# Reading a nanobody's interface with a DUF2249 domain

A histidine stands out in this site, the only residue contributed by a strand among helices and proline-rich loops. The target is a DUF2249 domain-containing protein from Motiliproteus, and the binder is a nanobody. All structures and binding outcomes here are computed predictions, not experimental measurements.

Target: MLDPDRLDAIELDVSELEPPEPLLEVFKALCQLPAGHRLQVTHRRIPYPLFEMLALSGYHHRYEQQLQQVLIQIWPGDSADPDALARLVSAAGPCE

Starting nanobody: DVQLVESGGGSVQAGGSLRLSCAASGKYSKILMMGWFRQAPGKEREGVAAGLRFNGKAYYADSVKGRFTVSLDNAENTVYLQMNSLKPEDTALYYCAASSDLFGDVFDPDSYQYWGQGTQVTVSS

Predicted complex (target, then binder):
């Protein structure tokens, strides 16, 4: 299991996007996530349904509620599979 | 794009049961979660139950836990709400809703992009 505090962050702010764009942007970013990195996502609310999909695809997460926003950290586990994630998000298409 | 059609509403005595159905058509393959909402006269629309299509996880409002069950039939693109032990307080217009995103609260109407027309449930004492 990777230690997220040792990973460099790639930042993505989806707080002003309209559905389904927040999900599609996170998916795209995870497909392109370099080794040694975590994805840090800014949104307005805790996206509990997203966490269910991340778990099925082998990704870990943590979140922090702030005054006006939520910070969500996402990083690959040992079984992370971006192609499995692509199959669950039918509108997203395959990873490039 | 996505069309939702509810059915199964009606009148029943308190303690009785009803099963609501919501059939999805159109571009429904992109739907990731489906929910049930209700609105009684003079009240705000409230979330009742919701389900995720990809793992079957279900969520329930406290007022219906243990009495209502949401289930999904992915082969028929239909979500069901089984309502048991009905009370007069459950009287409302019930709506099916669907979302292609996962960044919302399952009980927030703003998290859902597609809505059915509603089906009336009336529970007499």
């Amino acid at each position: 299991m990777l230690d997220p505090d040792r990973l460099d962050a790639i930042e993505l702010d989806v707080s002003e996007l309209e559905p389904p764009e927040p999900l599609l942007e996170v998916f795209k970013a995870l497909c392109q996530l370099p080794a040694g990195h975590r994805l840090q996502v800014t949104h307005r609310r805790i996206p509990y349904p997203l966490f269910e999909m991340l778990a099925l695809s082998g990704y870990h997460h943590r979140y922090e509620q702030q005054l006006q926003q939520v910070l969500i950290q996402i990083w690959p586990g040992d079984s992370a599979d971006p192609d499995a994630l692509a199959r669950l998000v039918s509108a997203a298409g395959p990873c490039e | 794009d996505v069309q939702l059609v509810e059915s199964g509403g009606g009148s029943v005595q308190a303690g009785g049961s009803l099963r609501l159905s919501c059939a999805a058509s159109g571009k429904y393959s992109k739907i990731l979660m489906m929910g049930w909402f209700r609105q009684a006269p003079g009240k705000e629309r409230e979330g009742v139950a919701a389900g995720l299509r990809f793992n079957g996880k279900a969520y329930y409002a406290d007022s219906v836990k243990g009495r209502f069950t949401v289930s999904l039939d992915n082969a028929e693109n239909t979500v069901y709400l089984q309502m048991n032990s009905l009370k007069p307080e459950d009287t409302a217009l019930y709506y099916c809703a669907a979302s292609s995103d996962l960044f919302g609260d399952v009980f927030d109407p703003d998290s859902y992009q597609y809505w059915g027309q509603g089906t009336q449930v009336t529970v007499s004492s």

Numbering runs sequentially along each chain, without an antibody scheme. Each variant is made from, and compared with, the best design so far, called the template.

## CDR1 and its partners

Q: Suppose S29G/L102Y is introduced. What happens to binding?

A: It likely weakens greatly, and no reliable pose emerges. In the template, CDR1 Ser29 hydrogen-bonds through its backbone to target Ser90, while CDR3 Leu102 nestles among target Leu23, Pro49, Leu50 and Met53. Tyrosine may overcrowd that patch, though either mutation could be responsible.

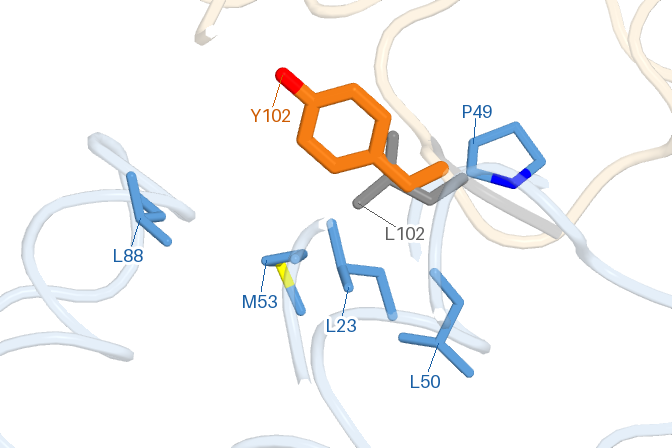
L102Y beside target Leu23, Pro49, Leu50 and Met53, with the old side chain gray, the new one orange and target residues blue. In every panel, a dashed line is a polar contact in that particular model; the text goes by what most predictions agree on, which may be fewer bonds.

Q: Tighter or looser after M33E/D105E?

A: Looser, by prediction. CDR3 Glu105 reaches target Arg45 better than aspartate does, but CDR1 Glu33 only grazes target Pro49, where methionine rests. A charge probably suits that nonpolar ring poorly. Binder Asp101 also loses its hydrogen bond to the target's Leu23 backbone.

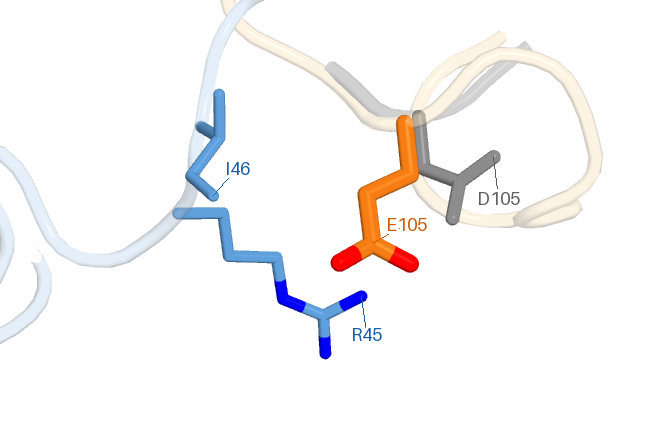
D105E beside target Arg45 and Ile46.

Q: Would an S29P/L32I variant bind better or worse than the template?

A: Much worse, as computed. Binder Ile32 gains contact with target Pro49 and Met53, and target Arg45 finds new polar partners. However, binder Pro29 loses the Ser90 bond, and Asp101 lets go of target Pro20 and the Leu23 backbone. A shifted CDR3 may outweigh the gains.

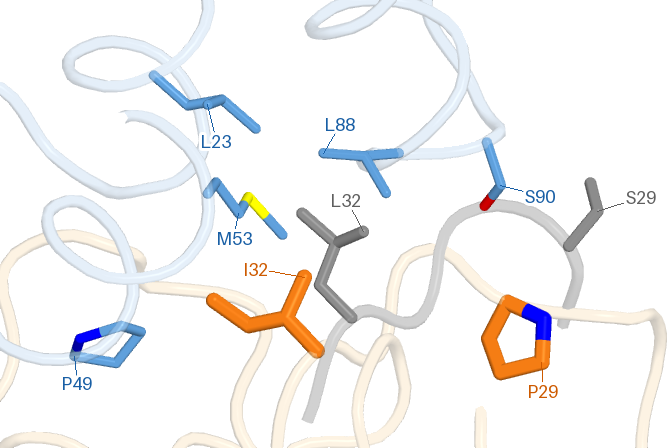
L32I and S29P near target Pro49, Met53 and Ser90.

## CDR2 and CDR3

Q: What if we introduce K57T/S100R/D105R?

A: Binding probably weakens. CDR2 Thr57 replaces lysine's salt bridge to target Glu52 with a hydrogen bond. In CDR3, Arg100 meets target Pro20 and Arg105 bonds to target Tyr48, while Asp101 leaves Pro20. Several hydrogen bonds appear, yet perhaps they cannot repay the lost contacts.

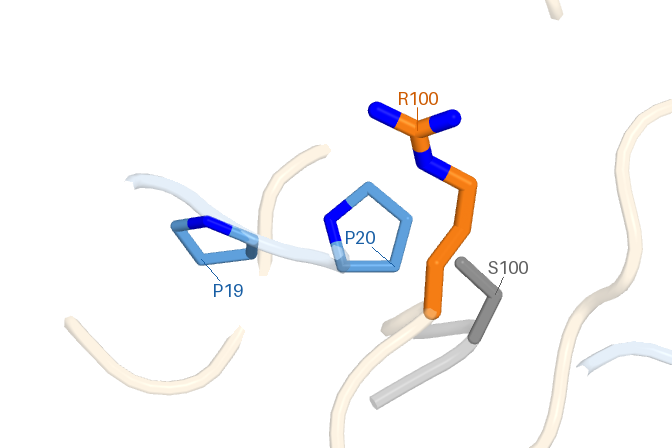
S100R beside target Pro19 and Pro20.

Q: Does F103N tighten or loosen the hold?

A: It is predicted to loosen it sharply. Binder Phe103 fills a pocket of target Val14, Pro22, Leu23, Val26, His43, Pro47 and Leu50. Asparagine keeps the backbone hydrogen bond to His43 and adds one to Arg45, but abandons both valines and both leucines. This single mutation suggests that the pocket needs nonpolar bulk.

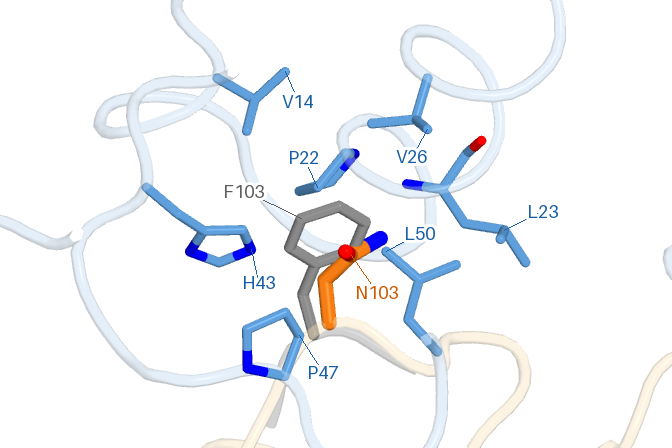
F103N among target Val14, Pro22, Leu23, Val26, His43, Pro47 and Leu50.

Q: Is L52N/Y59L worth ordering over the template?

A: No; modelled binding is far worse, with no dependable placement. In the template's CDR2, Leu52 lies against target Pro49 and Glu52, which Tyr59 only brushes. Making the closer contact polar is a plausible, unproven cause.

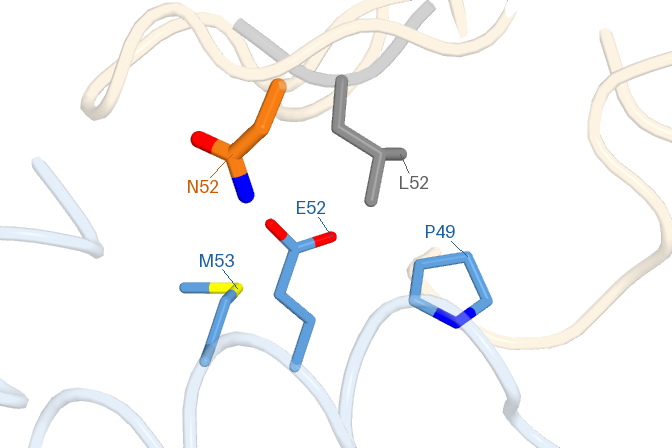
L52N beside target Pro49, Glu52 and Met53.

## Around target Pro19 and Arg45

Q: Suppose we make S99T. How does binding respond?

A: It likely improves, and this variant becomes the template. CDR3 Ser99 has no lasting target contact, whereas threonine skims target Pro19, and binder Val106 now meets target Pro49. The added methyl may help seat the loop. The bond from Ser29 to target Ser90 disappears, so it seems dispensable.

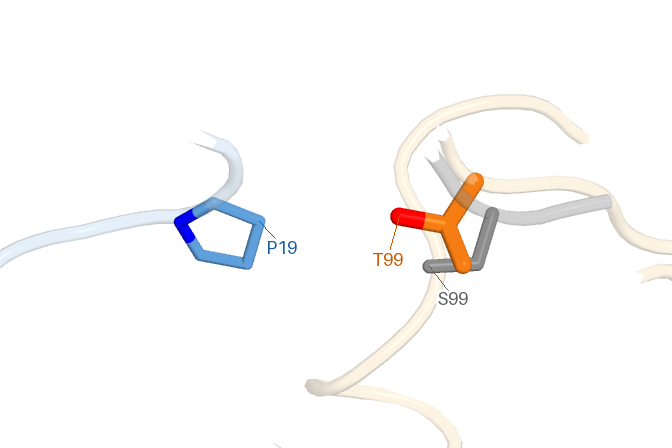
S99T beside target Pro19.

Q: Tighter or looser with Y59T/D110E?

A: Neither, really, in the prediction, so the template stays. Binder Glu110 forms a new salt bridge with target Arg45, while Thr59 gives up tyrosine's faint contacts. Elsewhere, binder Phe54 leaves target Leu88 and Val106 leaves Pro49. Gains and losses may cancel.

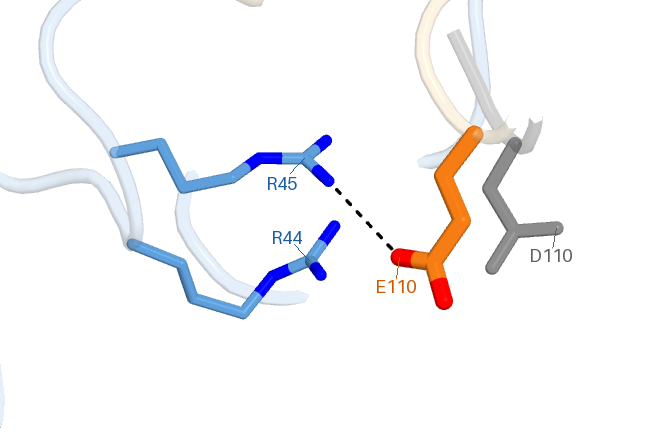
D110E beside target Arg44 and Arg45.

## The His43 pocket and its surroundings

Q: Should we expect better or worse binding from K30G/F103L?

A: Better is the prediction, and both mutations carry forward. CDR1 Gly30 gives up most of lysine's contact with target Ala91. Binder Leu103 no longer reaches target Val14 or Val41, but keeps the rest of the pocket and the His43 bond. An aromatic ring appears unnecessary, though the contacts do not explain the gain or assign it to either mutation.

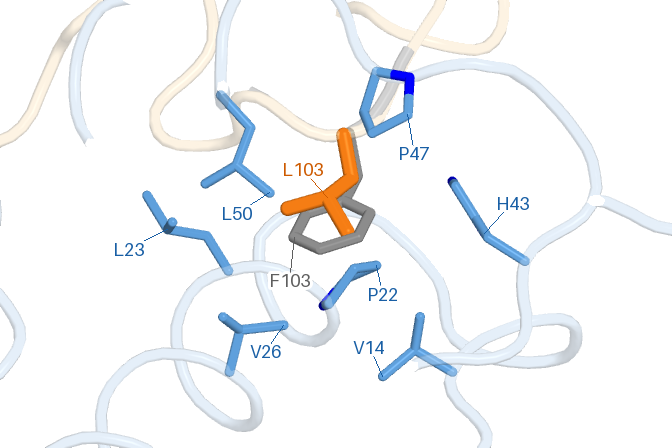
F103L among target Val14, Pro22, Leu23, Val26, His43, Pro47 and Leu50.

Q: Imagine introducing S100G/L102A/L103F. What follows?

A: Binding probably falls steeply. Binder Ala102 keeps its backbone bond to target Leu50, but of leucine's nonpolar partners only Leu23 remains. Phe103 regains target Val14 without the His43 bond, Gly100 hardly engages, and Asp101 loses most of its hold. Since phenylalanine serves in earlier templates, the smaller side chain at 102 or a floppier loop is the likelier cause.

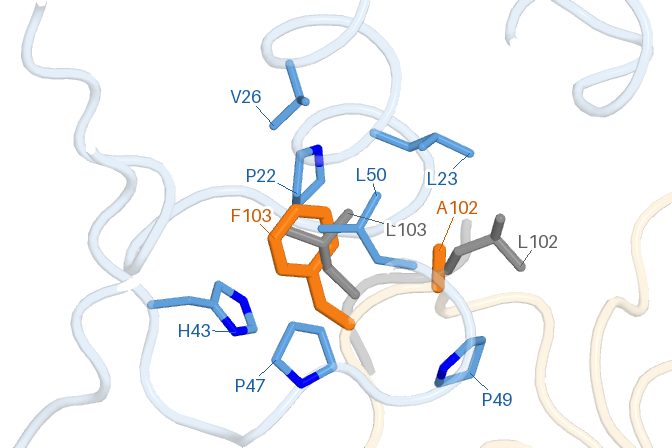
L103F and L102A near target Leu23, His43, Pro49 and Leu50.

Q: And after T99I, tighter or looser?

A: Far looser, as modelled. Isoleucine presses more fully on target Pro19, but binder Leu32, Leu103 and Gln113 lose target Met53, Val26 and Pro20, respectively. Threonine may offer just enough bulk, while isoleucine, larger and lacking the hydroxyl, may disturb the loop.

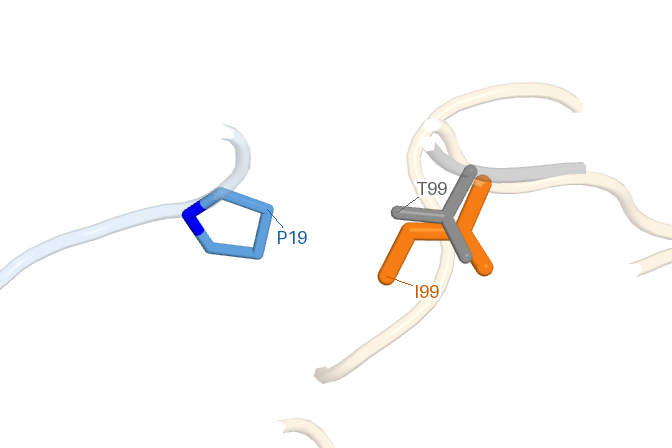
T99I beside target Pro19.

Q: If we order N55Q/D101F, do we get a better or worse binder?

A: A much worse one is expected, with no trustworthy pose. In the template, Asn55 hydrogen-bonds to target Glu52, and Asp101 lies along target Pro19, Pro20 and Pro22 while bonding to the Leu23 backbone. Phenylalanine's side chain cannot accept such a bond, and glutamine may overreach.

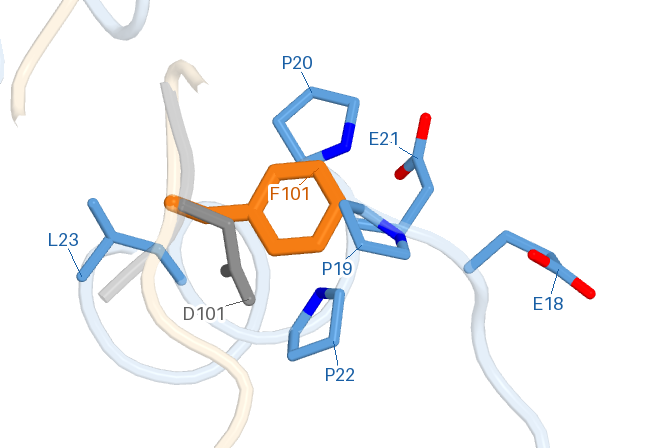
D101F, laid onto the earlier design's pose, beside target Pro19, Pro20, Pro22 and Leu23.

Q: Suppose L103V/G104N/D110E goes in. What becomes of binding?

A: It likely weakens severely, leaving the pose uncertain. Binder Val103 may underfill the pocket, and Asn104 adds bulk where glycine skirts target Arg45, Ile46, Pro47 and Pro49. Glu110, already seen in a neutral variant, is less suspect.

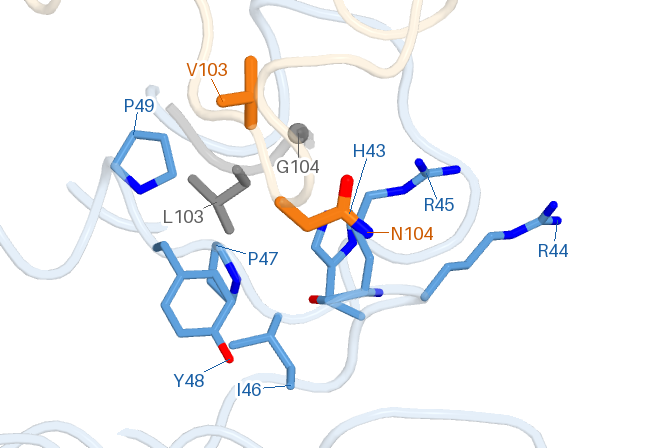
L103V and G104N, laid onto the earlier design's pose, near target His43, Arg45 and Pro47.

Q: Is the grip tighter or looser after L103G/D105R/Q113H?

A: Much looser by prediction, with no convincing arrangement. Binder Gly103 has no side chain for the pocket, Arg105 brings like charge near target Arg45, and His113 replaces a glutamine resting on target Pro19 and Pro20. The emptied pocket is a likely contributor.

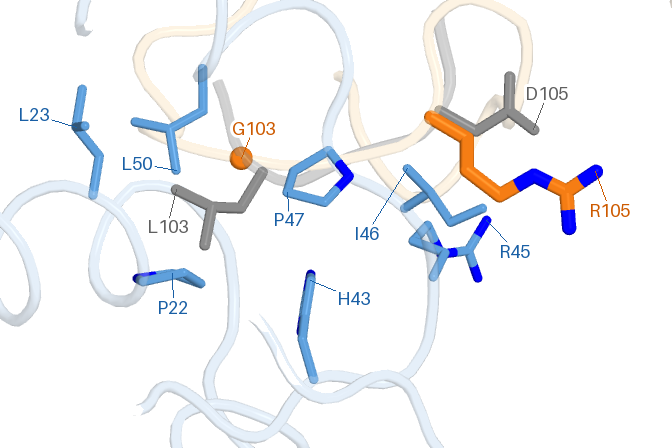
L103G and D105R, laid onto the earlier design's pose, near target Leu23, His43 and Arg45.

## The flanks of CDR3

Q: Would S100R/V106P/D110S bind better or worse?

A: Better, as computed, and all three mutations join the template. Binder Arg100 and Ser110 stay peripheral, Pro106 keeps valine's contact with target Pro49, and Leu103 slips off target Val26. The contacts offer no clear explanation, though proline may stiffen the loop. S100R also appears in an earlier, weaker variant, so its own effect is unresolved.

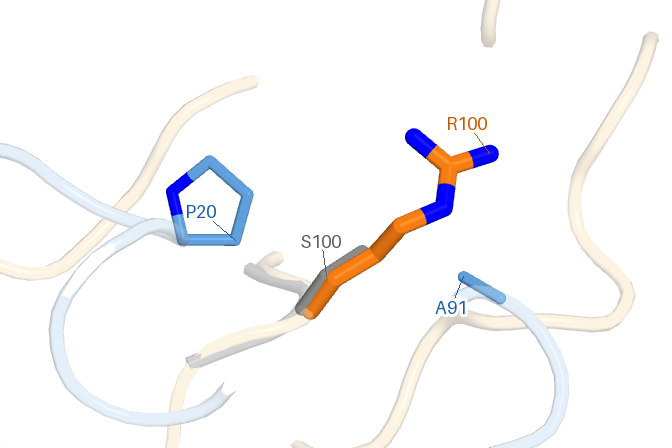
S100R near target Pro20 and Ala91.

Q: What would introducing D105I do?

A: It would probably weaken binding drastically, and no credible pose results. Binder Asp105 only brushes target Arg45, so direct contact explains little. Aspartate may support the loop's shape, which would fit the poorer predictions whenever it is replaced, even by glutamate.

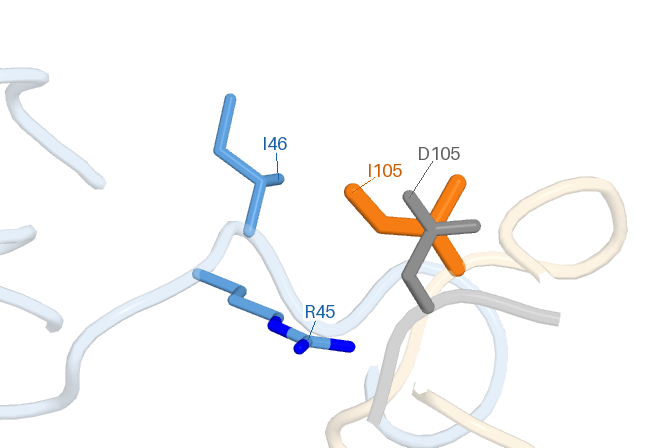
D105I beside target Arg45 and Ile46.

## What this target wants

The best design carries K30G/S99T/S100R/F103L/V106P/D110S. It is predicted to bind far better than the start, with a confidently modelled interface.

Final nanobody: DVQLVESGGGSVQAGGSLRLSCAASGKYSGILMMGWFRQAPGKEREGVAAGLRFNGKAYYADSVKGRFTVSLDNAENTVYLQMNSLKPEDTALYYCAATRDLLGDPFDPSSYQYWGQGTQVTVSS

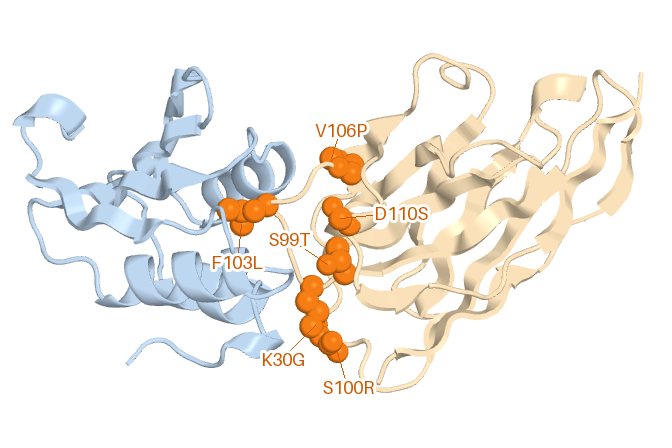
The final complex, with the target pale blue, the binder pale orange and side chains that differ from the start as orange spheres.

The predictions favor a CDR3 with two substantial hydrophobic side chains: Leu102 against target Leu23, Pro49, Leu50 and Met53, and leucine or phenylalanine at 103 in the His43 pocket. Their backbones bond to Leu50 and His43, while binder Asp101 secures the Leu23 backbone. Around them, the favored loop has threonine at 99, glycine at 104 and aspartate at 105, with Asp108 pairing with target Arg45.

The best models also cover the target's Pro49 to Leu56 stretch with nonpolar Leu32, Met33, Leu52 and Phe54, and meet target Glu52 with Asn55 and Lys57, although none of these is tested alone.

The predictions argue against polar or small residues at 103, isoleucine at 99 or 105 and, less certainly, resizing Leu102 or replacing Asp101. Extra contacts at the rim do not reliably help, especially when the central ones loosen.